The target is NanR, a transcriptional regulator from Comamonadaceae.

Target sequence: MSDKESIESLEEHSLTDLIQREIEGMLVRGELVAGSRINEKRLAENLKVSRAPVREVTRALEQIGLVEIIRNRGVFVRNVNLKDVVAIFDIRMALARLAATEAARRMTAVSAKALGGLLERMDAASSAEEYLPLNLEFHRQIFLLSDNPRLAQLEISLSKELRLYRLRGLRSGNSMNTSKEEHREILAALIDHNPELAGRLFEQHILAGRDRFLSTVDRQEPPPPKRRGRPRKNPA

Starting binder: MKLLSLEEQRKRLRELGEELKEVRKSGDPEKIRKFYRKAYEFIFRIDVDDPDSRPIVEQLDIYINMLVR

All structures and binding effects here are predictions from computer-built interfaces, not measurements.

What happens when the binder's second helix takes Y to K at position 40?

Result: The design is predicted to bind far more weakly. Y40 packs against the target's M107, A109, A112, I191 and H193 and hydrogen-bonds to H193, whereas the lysine variant has no reliable pose. A flexible, charged chain probably suits this largely nonpolar patch poorly. The starting design remains the incumbent, the best so far.

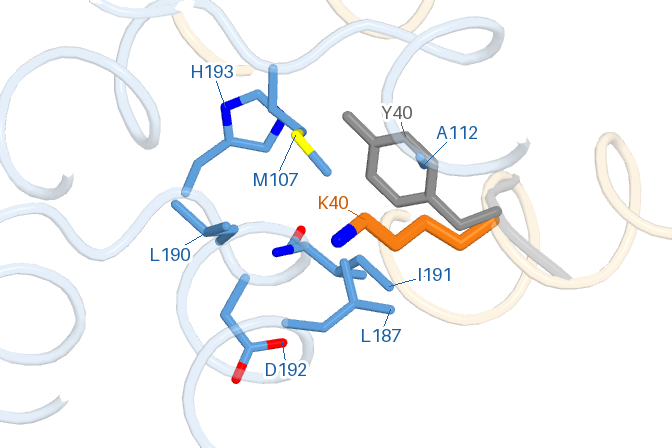
Y to K at position 40, overlaid on the earlier pose near target M107, I191 and H193, with the old side chain gray, the new orange and target residues blue. Here and below, any dashes link polar atoms that lie close in one sampled model; a bond that most other predictions lack is treated as absent in the text.

How do I to Y at position 43 and F to M at position 44, on the same helix, fare?

Result: The modelled interface deteriorates sharply, and both swaps are dropped. I43 touches the target's A109 and K113, F44 touches K113 and G116, and both form backbone hydrogen bonds with K113. The variant cannot be placed confidently. Tyrosine may be too bulky at 43, but neither swap is isolated.

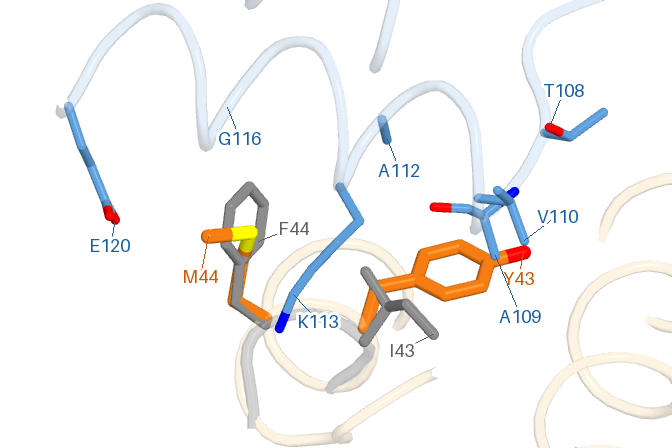
I to Y at position 43 and F to M at position 44, overlaid on the earlier pose near target A109, K113 and G116.

What about F to Q at position 44 alone?

Result: Computed binding is essentially unchanged, so the incumbent stays. Glutamine loses the target's G116 but keeps the packing and backbone hydrogen bond with K113, suggesting that a ring is optional here.

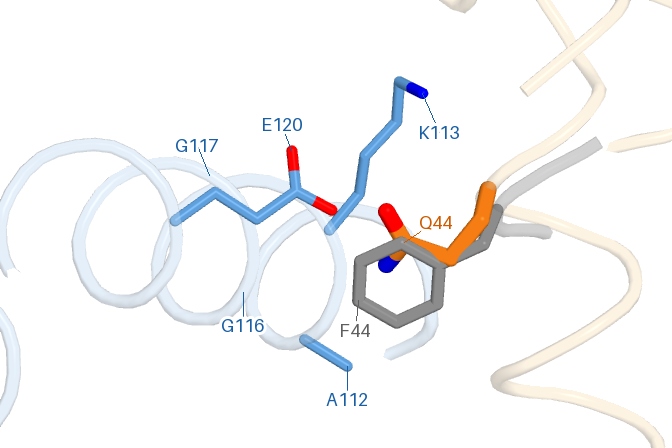
F to Q at position 44, beside target K113 and G116.

The next step combines R to H at position 37, Y to H at position 40 and, in a loop, V to S at position 48. What follows?

Result: The calculation strongly disfavors the set, which is discarded. With no dependable pose, R37's salt bridge to the target's D192, Y40's packing and V48's contact with K113 are all in doubt. Histidine is shorter than arginine and mostly neutral, so it probably pairs poorly with aspartate, though any of the swaps could be responsible.

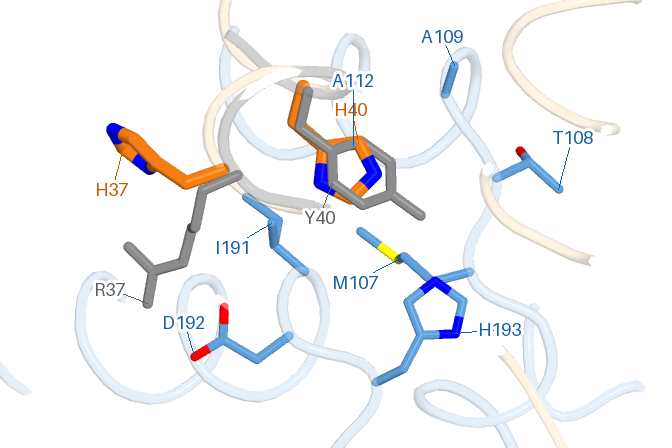
R to H at position 37 and Y to H at position 40, near target M107, D192 and H193.

What comes of Y to R at position 36 with F to D at position 44?

Result: Computed binding goes down, and the incumbent stands. Y36 lies against the target's D192 and H193, and F44 against K113 and G116. The new charges look complementary to D192 and K113, yet no convincing pose emerges. Perhaps they cannot make up for the lost packing.

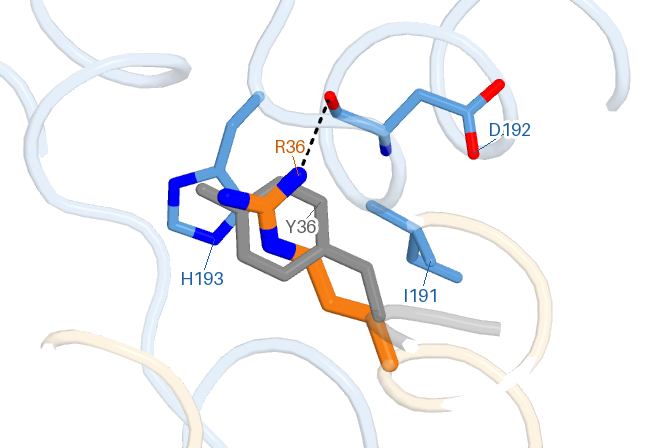
Y to R at position 36, near target D192 and H193.

How does the binder respond to Y to F at position 36, F to Y at position 44 and, in its third helix, V to I at position 57?

Result: The modelled interface improves, making this the incumbent. F36 still packs against the target's D192 and H193, so the hydroxyl seems dispensable. Y44 keeps its packing with K113 but loses the backbone hydrogen bond and G116, while I57, like valine, only grazes A109 and V110. The binder's V48 shifts from K113 to V110, and D61 stops packing against A109. These contacts do not explain the gain or single out a swap.

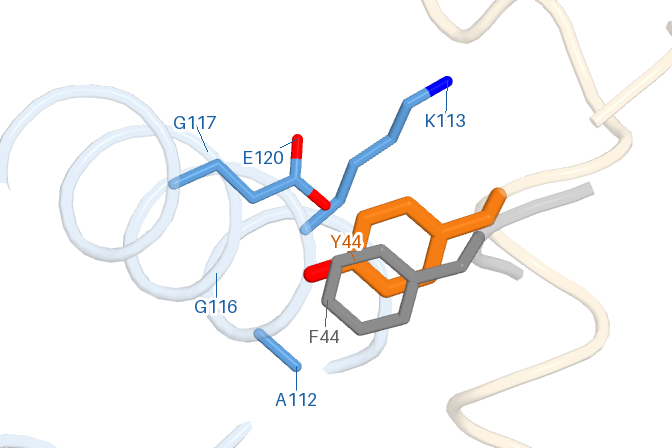
F to Y at position 44, near target K113, G116 and E120.

What is the effect of I to G at position 43 with I to R at position 57?

Result: The pair is computed to be highly unfavorable and is set aside, with no trustworthy pose. Glycine removes the side chain lying against the target's A109 and K113 and may loosen the helix. Arginine puts a long, charged chain near the nonpolar A109 and V110. Either could be costly.

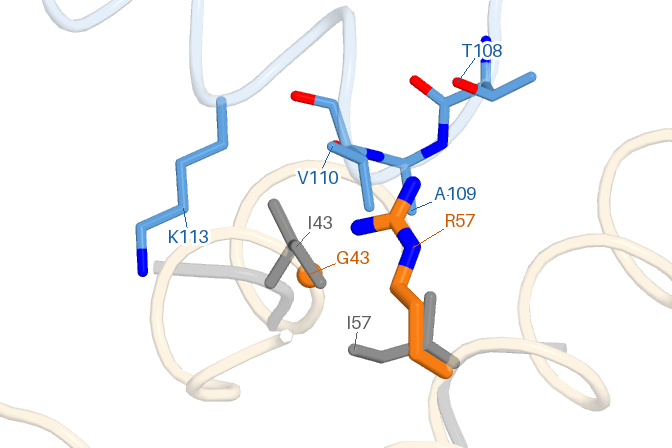
I to G at position 43 and I to R at position 57, overlaid on the earlier pose near target A109, V110 and K113.

Do S to A at position 53 and I to K at position 62, both in the third helix, make a difference?

Result: The design is predicted to bind more tightly, and both swaps carry forward. Neither position steadily touches the target before or after, and the binder's V48 loses its packing against target V110. Alanine's preference for helices might help, but the contacts offer no explanation.

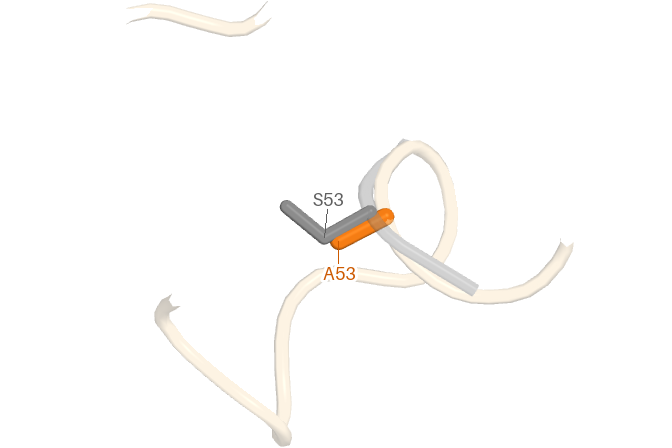
S to A at position 53, with no target residue close enough to draw.

What does Y to L at position 40 do?

Result: Computed binding falls steeply, so tyrosine stays. In the incumbent, Y40 keeps its original contacts, also touches the target's T108 and hydrogen-bonds to the backbone of M107. Leucine lacks both ring and hydroxyl and yields no reliable pose, suggesting that nonpolar character alone is insufficient.

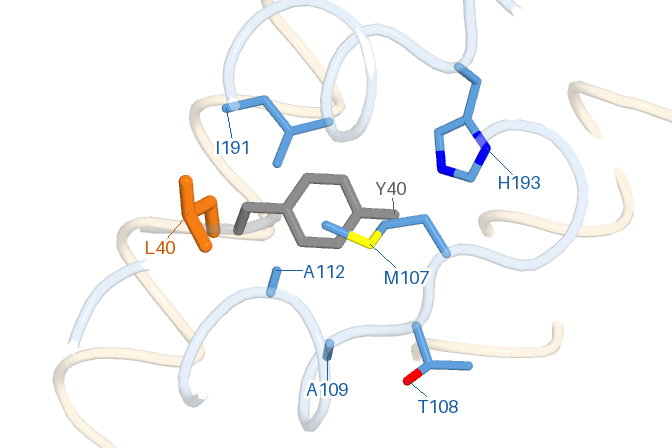
Y to L at position 40, overlaid on the earlier pose near target M107, I191 and H193.

How do R to E at position 37, Y to E at position 40 and Y to N at position 44 work together?

Result: The modelled interface deteriorates badly, leaving the pose uncertain and the incumbent in place. E37 would put a negative charge by the target's D192, E40 another in the nonpolar patch, and N44 would offer K113 less surface. Their separate costs are unknown.

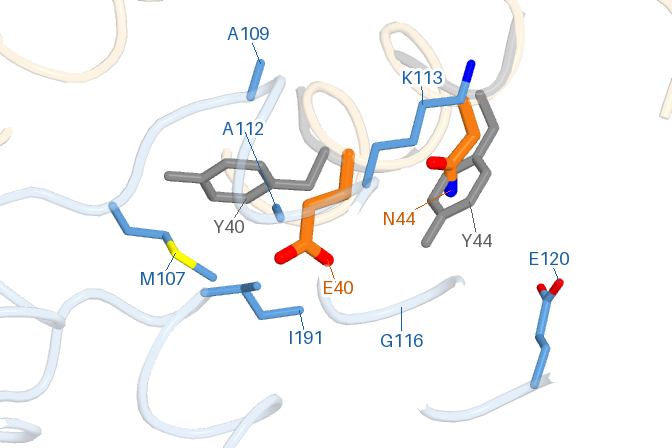
Y to E at position 40 and Y to N at position 44, overlaid on the earlier pose near target M107, K113 and I191.

What about R to H at position 45, in the second helix?

Result: The calculation favors this swap, and it joins the incumbent. Neither residue makes lasting contact with the target. Shedding positive charge may help, but no contact accounts for the gain.

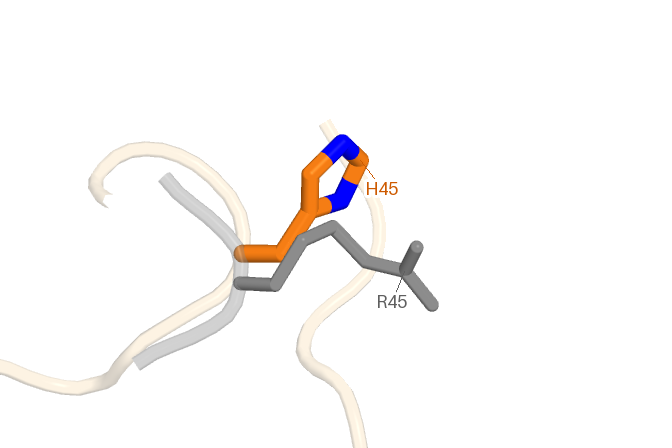
R to H at position 45, with no target residue near enough to show.

Where does L to Y at position 60, in the third helix, lead?

Result: The variant is predicted to bind more weakly, so leucine stays. Both residues pack against the target's A109. The binder's Y44 gains hydrogen bonds with K113 and E120, and I57 settles against A109, but Y40 loses its packing with M107 and T108 and its hydrogen bond to M107. The larger ring may shift the binder, sacrificing more valuable contacts than it creates.

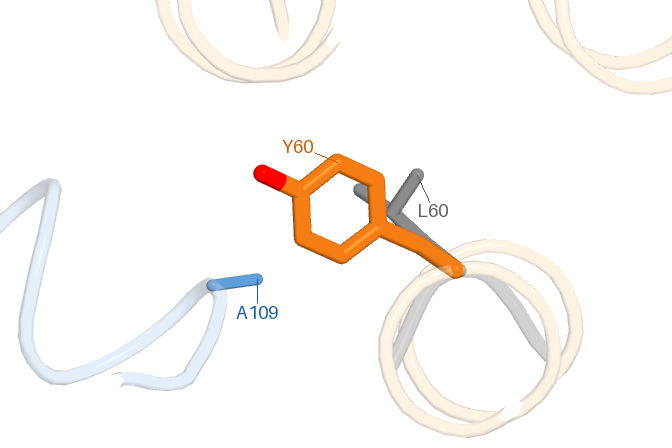
L to Y at position 60, beside target A109.

What results from R to N at position 33, F to Y at position 36 and R to Y at position 37?

Result: Computed binding drops sharply, no firm pose remains, and the swaps are rejected. In the incumbent all three residues meet the target's D192, with R37 forming the salt bridge and also touching I191. Since the starting design accommodates Y36, losing the arginines is the likelier cause.

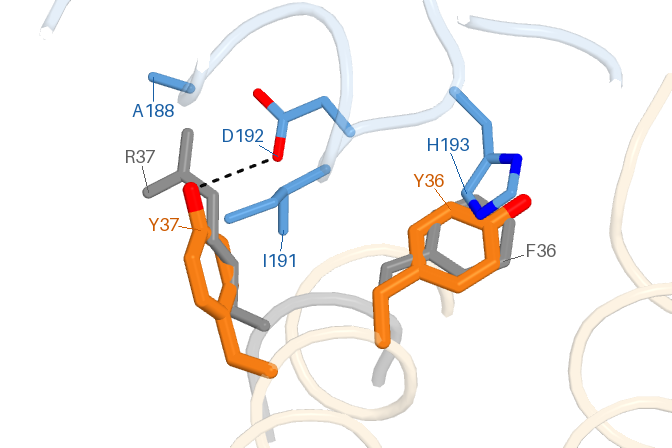
F to Y at position 36 and R to Y at position 37, near target I191, D192 and H193.

How does a step with Y to I at position 40, I to L at position 43 and V to Y at position 48 turn out?

Result: It is computed to be very unfavorable, and the incumbent holds. The variant has no credible pose. I43 packs against the target's A109 and K113, while V48 merely brushes V110 and K113. Losing Y40's ring and hydrogen bonds could suffice, so the other swaps cannot be judged.

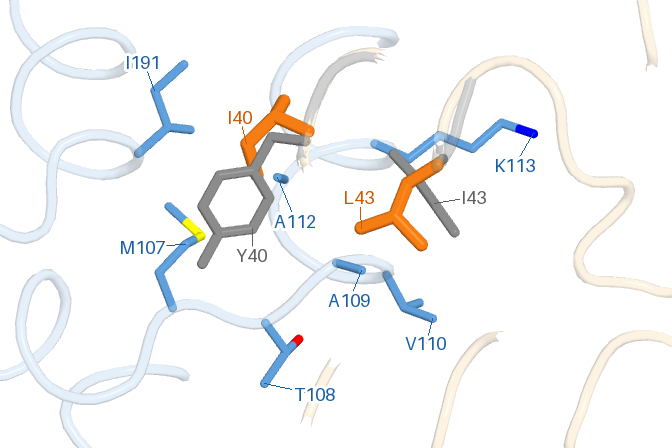
Y to I at position 40 and I to L at position 43, overlaid on the earlier pose near target M107, A109 and K113.

What happens with F to Q at position 36, R to T at position 37 and Y to L at position 40?

Result: The design is predicted to bind much more weakly, has no secure pose and is not kept. Glutamine removes the ring against the target's D192 and H193, and threonine cannot form the salt bridge. Leucine at 40 is already strongly disfavored alone, which obscures the others' share.

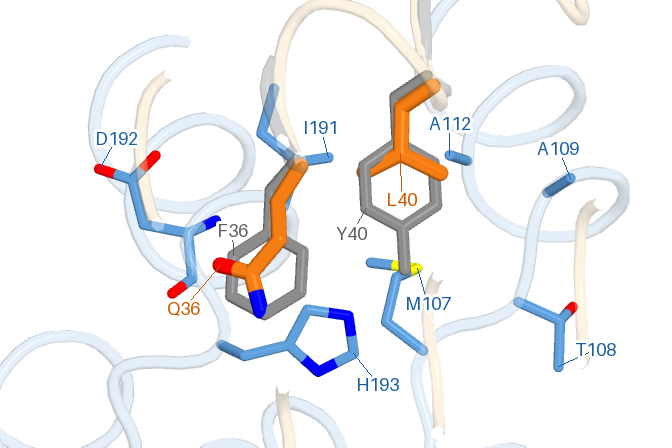
F to Q at position 36 and Y to L at position 40, overlaid on the earlier pose near target M107, D192 and H193.

The best design adds F36, Y44, H45, A53, I57 and K62 to the start. It has a confidently modelled interface and is predicted to bind far more tightly.

Final binder: MKLLSLEEQRKRLRELGEELKEVRKSGDPEKIRKFFRKAYEFIYHIDVDDPDARPIIEQLDKYINMLVR

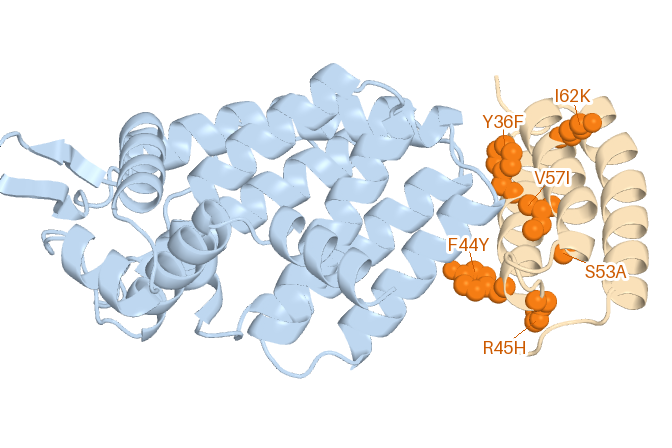
The final complex, with the target pale blue, the binder pale orange and side chains that differ from the start as orange spheres.

The predictions favor tyrosine at binder position 40, packing among the target's M107, A109, A112 and I191 and hydrogen-bonding to M107 and H193. They also appear to favor arginines at 33 and 37 by D192, a ring at 36 and isoleucine at 43 against A109 and K113, though these are tested only in combinations. Position 44 accepts a ring or glutamine beside K113, and 60 prefers leucine to tyrosine. The binder's I46 and D61 add hydrogen bonds with K113 and A109, while I64 and V68 cover H193, all untested by swaps. The calculations argue against replacing Y40, giving up the salt bridge to D192 or adding bulk beside A109.